Biochemist: The target is a short-chain dehydrogenase from Spirochaetes bacterium RBG_13_68_11: MNIREPVERMSVKDLDTMLAVNLKGPFLGIKHVLPLLRESGGGLIINMSSVCGLVGHRFTPEAYTMVKGGLTLLTRSVAVRYAKENIRCNAVHPSTVETALVREVLKDPERRAERLGEVPLGRLATVDDVAAACVYLASDEAAFLNGISLPVDGGLTAG

The starting design is a 64-residue minibinder: SKKRLRKYRKQIIKFMDEYTKKVGELAKKIKIDPIDSQTDFQIVLFKNGIMKVNSMFEFLEKFN

Computed backbone of the complex, before any changes:
Amino acid sequence: MNIREPVERMSVKDLDTMLAVNLKGPFLGIKHVLPLLRESGGGLIINMSSVCGLVGHRFTPEAYTMVKGGLTLLTRSVAVRYAKENIRCNAVHPSTVETALVREVLKDPERRAERLGEVPLGRLATVDDVAAACVYLASDEAAFLNGISLPVDGGLTAG
Amino acid sequence: SKKRLRKYRKQIIKFMDEYTKKVGELAKKIKIDPIDSQTDFQIVLFKNGIMKVNSMFEFLEKFN
């Protein structure tokens, strides 16, 4: 959840909301599911982060980058601590995902061109692109992937 | 294993669609950027099942 204010203008109330939602929320989610995963004999937690959790971006609020960046090391910490219990933890870092809502907001050709210009593959991610990455992480082929930060961004963070 | 993975893919797409609708509703009430708020949830995969964890909306509903 992104409240778009730079650090100099962000109210303490809005900062607290972003911390609660984007950082405390995932922490409590892991706390809730660990006993369930343990009882079922293990499994996988996928944290949905962002490219903004991997790189700085001049138009991204610092609070958003901070909370999404925090998920990177939270993912690694959980991955290491619970590996012996057959519990893996990985993060997925999408660029802009073209949902129906995003498509409506990006009807402005200039705004759409700006978002497209950031992606080397020249298109926005789809819902299916993100789902496919998550399904791969869940597959037997990914069984040795633990604690990773997987970009789903068409090369945005590679440069 | 392919049948299971196809089921998970459909469920993940459904989770994202449901999340997108809730973001659209929330953006009418509070000032959030709908573009960058589309994937703020966790997916948990058990041996024979999949679960979405979305404590974000539960938390926000308490403070509405």

How does it sit?

Structural biologist: The structures and binding outcomes here are all predictions, with no measured affinities behind them. The binder's first helix lies against the target's Val127 to Ser139. A loop, binder residues 31 to 40, meets the target's N-terminus, Lys68 and Arg115. Binder residues 41 to 46 then form a strand, pairing with the target's Leu44, Ile46 and Met48.

Biochemist: The first trial is Q38H. The binder's loop residue Gln38 hydrogen-bonds to target Thr99 and rests against Val102. What happens to predicted affinity?

Structural biologist: It holds steady. Histidine lies against the target's Pro94, Thr96 and Val97 and hydrogen-bonds to the Ser95 backbone, apparently an even trade. The starting design remains the parent sequence, the best so far, on which each substitution is made.

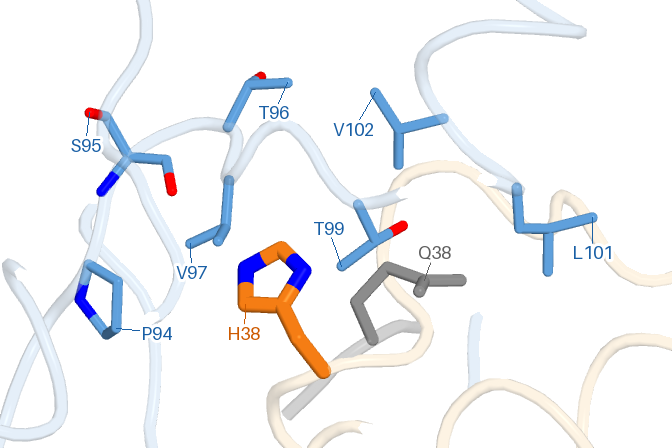
Q38H, with the old side chain gray, the new one orange and target residues, including Pro94, Thr99 and Val102, blue. Dashes in these pictures mark polar contacts in a single prediction; the description keeps to bonds found in a majority of the models.

Biochemist: Val53, in the binder's second strand, grazes target Gly29 and Val33. After V53T, how well should it bind?

Structural biologist: Probably about as well as before. Threonine has a similar shape and grazes the same residues, so its hydroxyl seems to matter little.

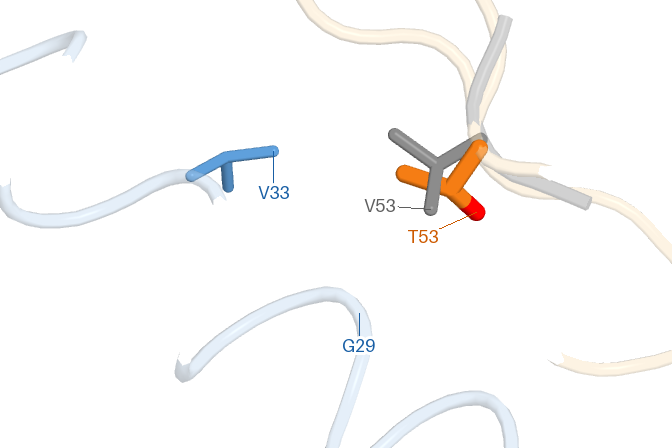
V53T beside target Gly29 and Val33.

Biochemist: The binder's loop residue Thr39 sits against target Met48. Does T39I reduce the modelled hold?

Structural biologist: No, the predicted hold is unaffected. Isoleucine leans on target Pro94 instead, perhaps exchanging one nonpolar contact for another.

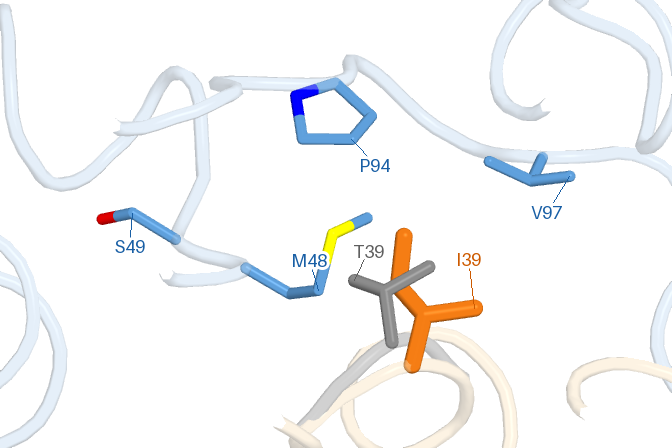
T39I with target Met48 and Pro94.

Biochemist: Should I worry about T39V, at that same contact with target Met48?

Structural biologist: No, it seems to leave predicted binding alone. Valine only brushes the target's Met48, Ser49, Pro94 and Val97, suggesting that threonine's hydroxyl is dispensable.

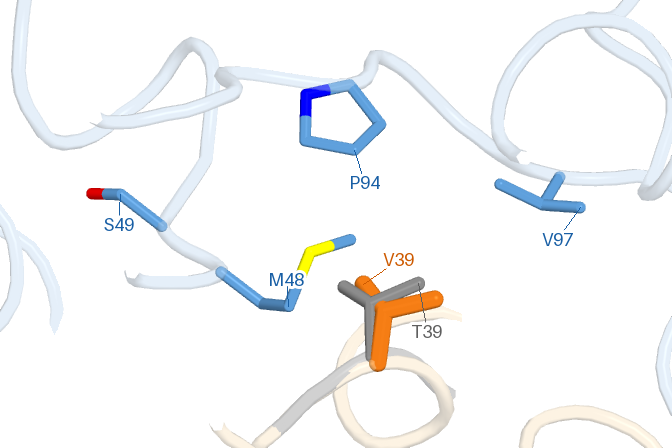
T39V among target Met48, Ser49, Pro94 and Val97.

Biochemist: The binder's strand residue Leu45 pairs backbones with target Leu44, and its side chain meets Leu44, Ile46 and Ala138. Is attachment expected to be better after L45W?

Structural biologist: Yes, it attaches better in the prediction. Tryptophan keeps those contacts and also reaches target Cys134. Its broad ring probably covers more of the hydrophobic surface between the target's strand and helix. L45W joins the parent sequence.

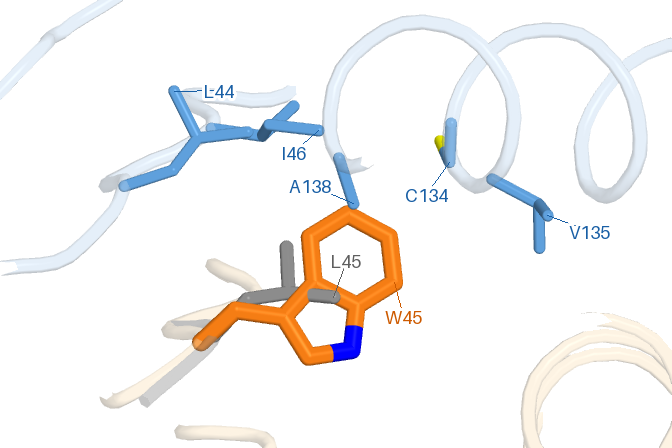
L45W against target Leu44, Ile46, Cys134 and Ala138.

Biochemist: Asp17, in the binder's first helix, just brushes target Val127. What does D17E do to computed affinity?

Structural biologist: It stays level. Glutamate finds no lasting partner, and there was presumably little to lose.

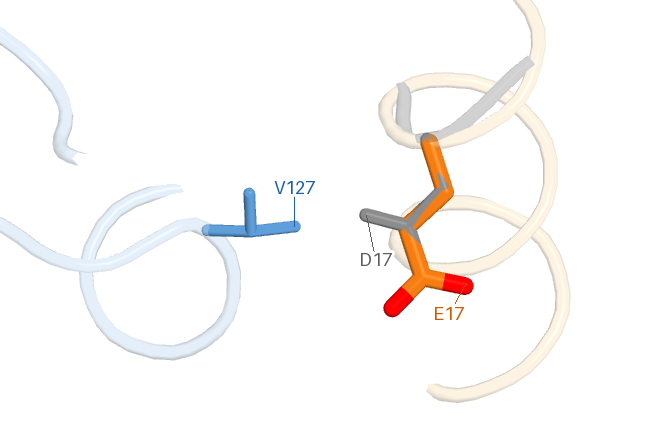
D17E near target Val127.

Biochemist: In the current parent sequence, loop residue Lys31 touches target Ile3 and forms a salt bridge with target Asp14. How should binding fare after K31N?

Structural biologist: Probably much as before. Asparagine loses the bridge and only skims the target's Asn2 and Ile3. In the starting design the lysine pairs with target Glu5 instead, so it may be too mobile to contribute much.

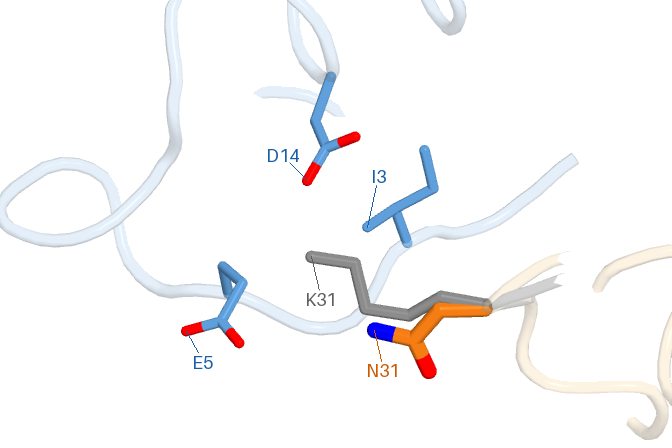
K31N with target Ile3, Glu5 and Asp14.

Biochemist: The binder's loop residue Ser37 hydrogen-bonds to the backbone of target Asn2. Does S37E loosen the predicted hold?

Structural biologist: Yes, the computed hold is greatly reduced. Glutamate bonds to the backbones of target Met1 and Asn2, but binder Gln38 loses its hydrogen bond to target Thr99, and binder Thr39 leaves target Met48. The larger, charged side chain probably pushes the loop out of position.

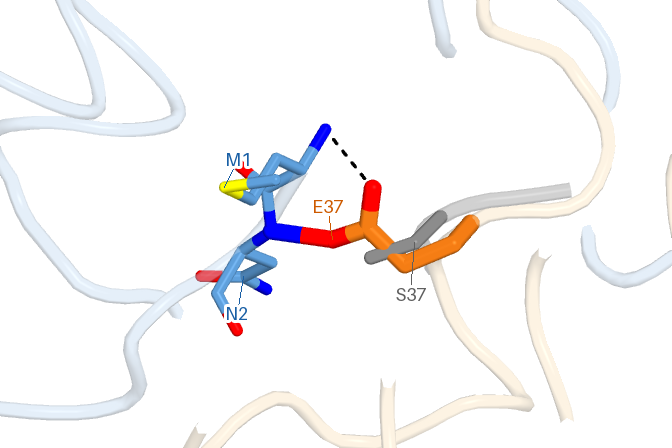
S37E beside target Met1 and Asn2.

Biochemist: In that loop, binder Asp40 forms a salt bridge with target Lys68, hydrogen-bonds to the Met1 backbone and touches Val21. Is D40H cause for concern?

Structural biologist: Yes, binding is predicted to worsen sharply. Histidine keeps target Met1 and bonds to Asn22, but the bridge disappears, as does the hydrogen bond between binder Ser37 and target Asn2. The negative charge likely anchors this loop.

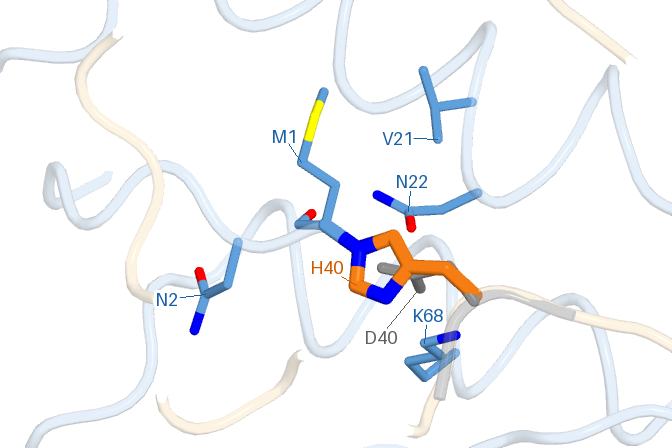
D40H with target Met1, Asn22 and Lys68.

Biochemist: Back to binder Thr39, against target Met48. Does T39P improve modelled attachment?

Structural biologist: No, it is predicted to attach less well. Proline touches target Val97 instead, and binder Asp33 loses its backbone bond to target Asn2. Since isoleucine and valine are tolerated, the likely trouble is proline's constrained backbone.

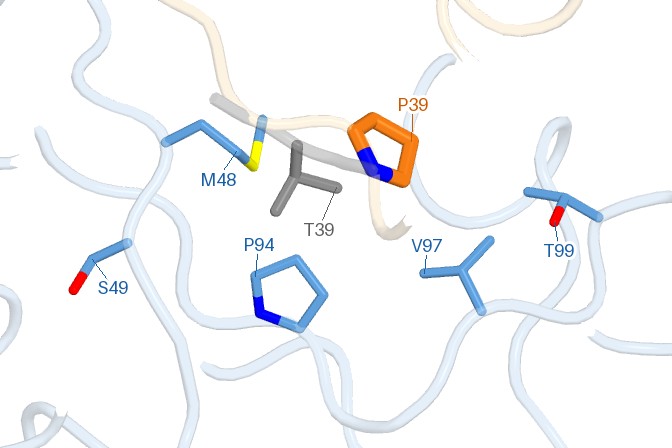
T39P with target Met48 and Val97.

Biochemist: Asn64, the binder's C-terminal residue, lightly touches target Lys24. What happens to predicted affinity with N64E?

Structural biologist: It falls steeply. Glutamate makes no stable contact, and far away, binder Gln42 shifts and binder Ile43 loses target Cys134. The contacts don't explain so large a drop.

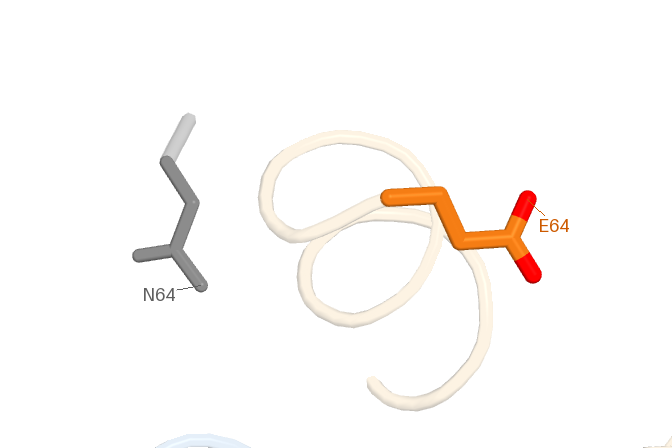
N64E, with the old binder laid onto the new pose and no target residue near enough to draw.

Biochemist: The binder's loop residue Ile32 rests on target Met1. How well should I32L bind?

Structural biologist: Probably about equally well. Leucine rests there too, so either hydrophobic shape seems to serve.

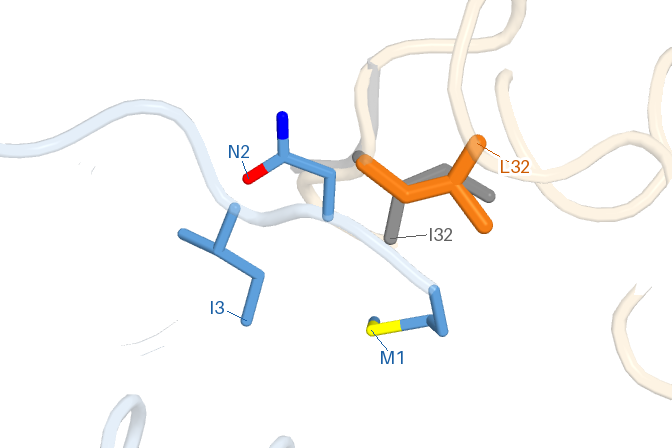
I32L beside target Met1.

Biochemist: The binder's strand residue Gln42 hydrogen-bonds to target Asn47 and the Pro26 backbone, and lies against Gly29 and Ile45. Does Q42R weaken the computed hold?

Structural biologist: Yes, the predicted hold is reduced. Arginine keeps the packing but loses both hydrogen bonds. Glutamine's amide can both donate and accept, whereas arginine is longer, charged and only a donor, which probably suits this spot poorly.

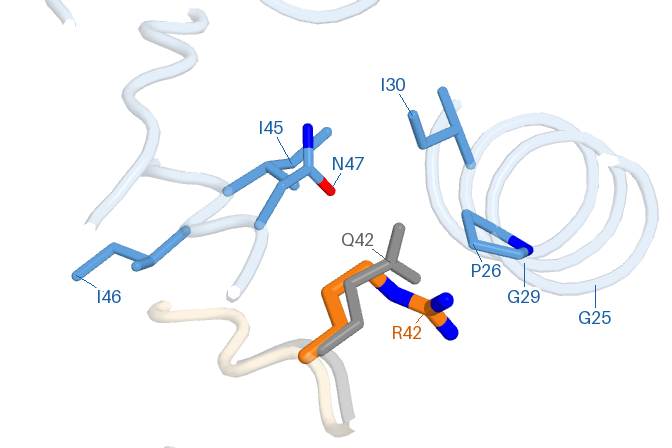
Q42R among target Pro26, Gly29, Ile45 and Asn47.

Biochemist: Leu5, early in the binder's first helix, contacts target Val135 and Ser139. Should L5T worry me?

Structural biologist: No, predicted binding seems undisturbed. Threonine keeps target Val135, so the lost Ser139 contact appears minor.

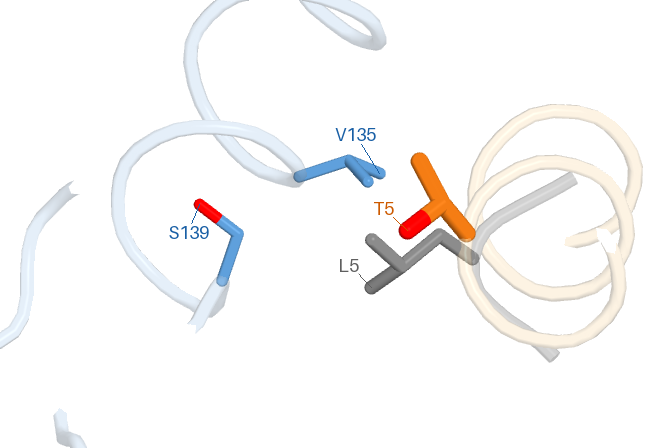
L5T with target Val135 and Ser139.

Biochemist: Asn48, in the loop after the binder's first strand, grazes target Ser40. Is N48L predicted to attach better?

Structural biologist: No, the modelled attachment is far poorer. Leucine has no consistent target contact, and binder Lys47 loses target Gly42. Asparagine can adopt turn geometries that leucine disfavors, so the loop may suffer, though the contacts alone don't establish that.

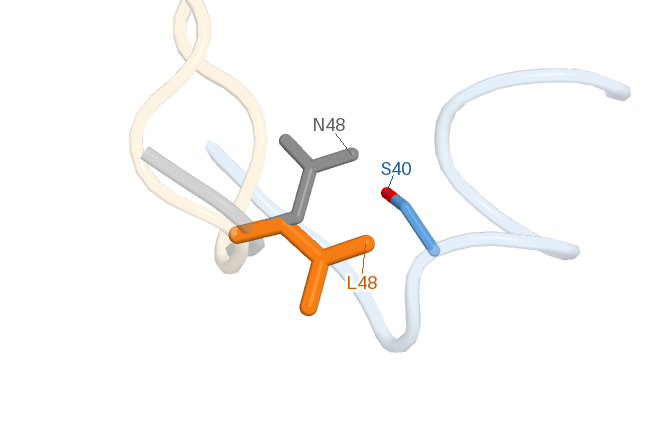
N48L near target Ser40.

Biochemist: Ile13, in the binder's first helix, lies against target Val127, Asp128 and Ala131. What does I13A do to predicted affinity?

Structural biologist: It falls. Alanine hardly reaches the target's Val127 and Ala131, and binder Trp45 loses target Ile46 and Cys134. Isoleucine's bulk probably supports a shared hydrophobic cluster.

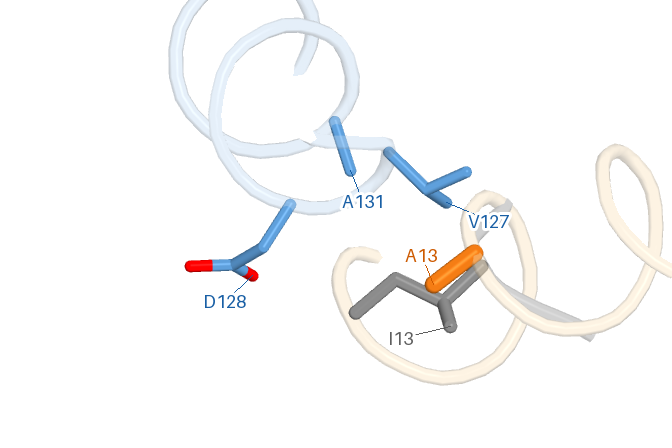
I13A facing target Val127, Asp128 and Ala131.

Biochemist: The binder's strand residue Phe46 lies on target Leu36, Leu37 and Ser40. After F46Y, how well should it bind?

Structural biologist: Probably better than before. Tyrosine keeps the same partners, while elsewhere binder Thr20 gains a hydrogen bond to target Thr99 and a few other contacts come and go. The hydroxyl may suit the patch's polar edge, but it shows no hydrogen bond to the target, so the cause is uncertain. F46Y joins the parent sequence.

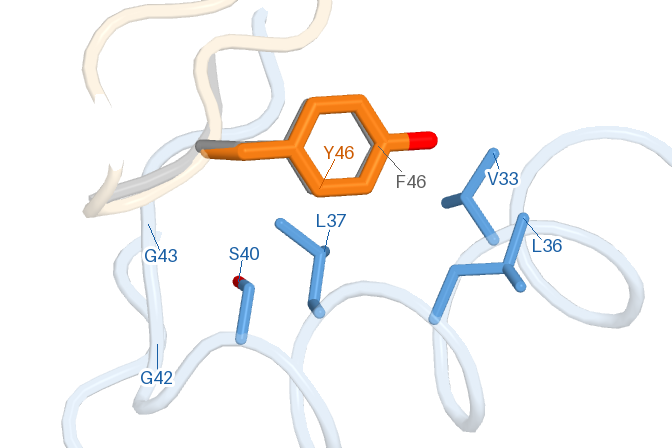
F46Y against target Leu36, Leu37 and Ser40.

Biochemist: Which design comes out best overall?

Structural biologist: The one carrying just L45W and F46Y. It is predicted to bind far better than the starting design, with a confidently modelled interface: SKKRLRKYRKQIIKFMDEYTKKVGELAKKIKIDPIDSQTDFQIVWYKNGIMKVNSMFEFLEKFN

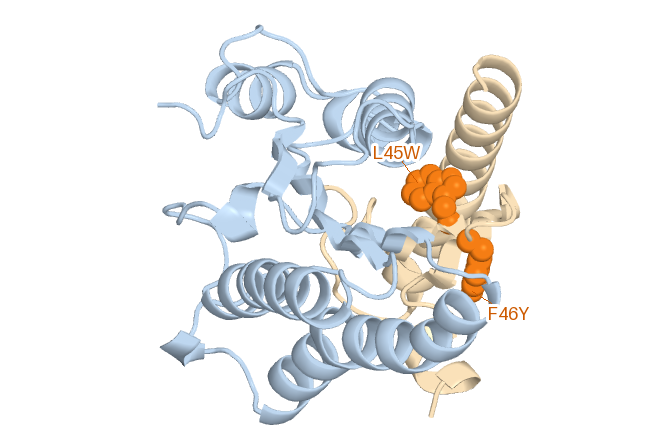
The final complex, target pale blue and binder pale orange, with the L45W and F46Y side chains as orange spheres.

Biochemist: So what does this target want from a binder?

Structural biologist: The predictions favor a strand paired with the target's Leu44 to Met48, carrying tryptophan at binder position 45 and tyrosine at 46 over hydrophobic surfaces, and glutamine at 42 for its hydrogen bonds. The binder's first helix does better with a bulky hydrophobic residue at 13, facing target Val127 and Ala131. Its loop favors a small serine at 37 and aspartate at 40, opposite target Lys68.

Binder positions 5, 17, 31, 32, 38 and 53 tolerate the substitutions tried, as 39 does isoleucine and valine. The predictions argue against glutamate at 37, proline at 39, histidine at 40, arginine at 42 and alanine at 13. They also favor keeping the binder's Asn48 and Asn64, where leucine and glutamate respectively are costly even though the asparagines scarcely meet the target.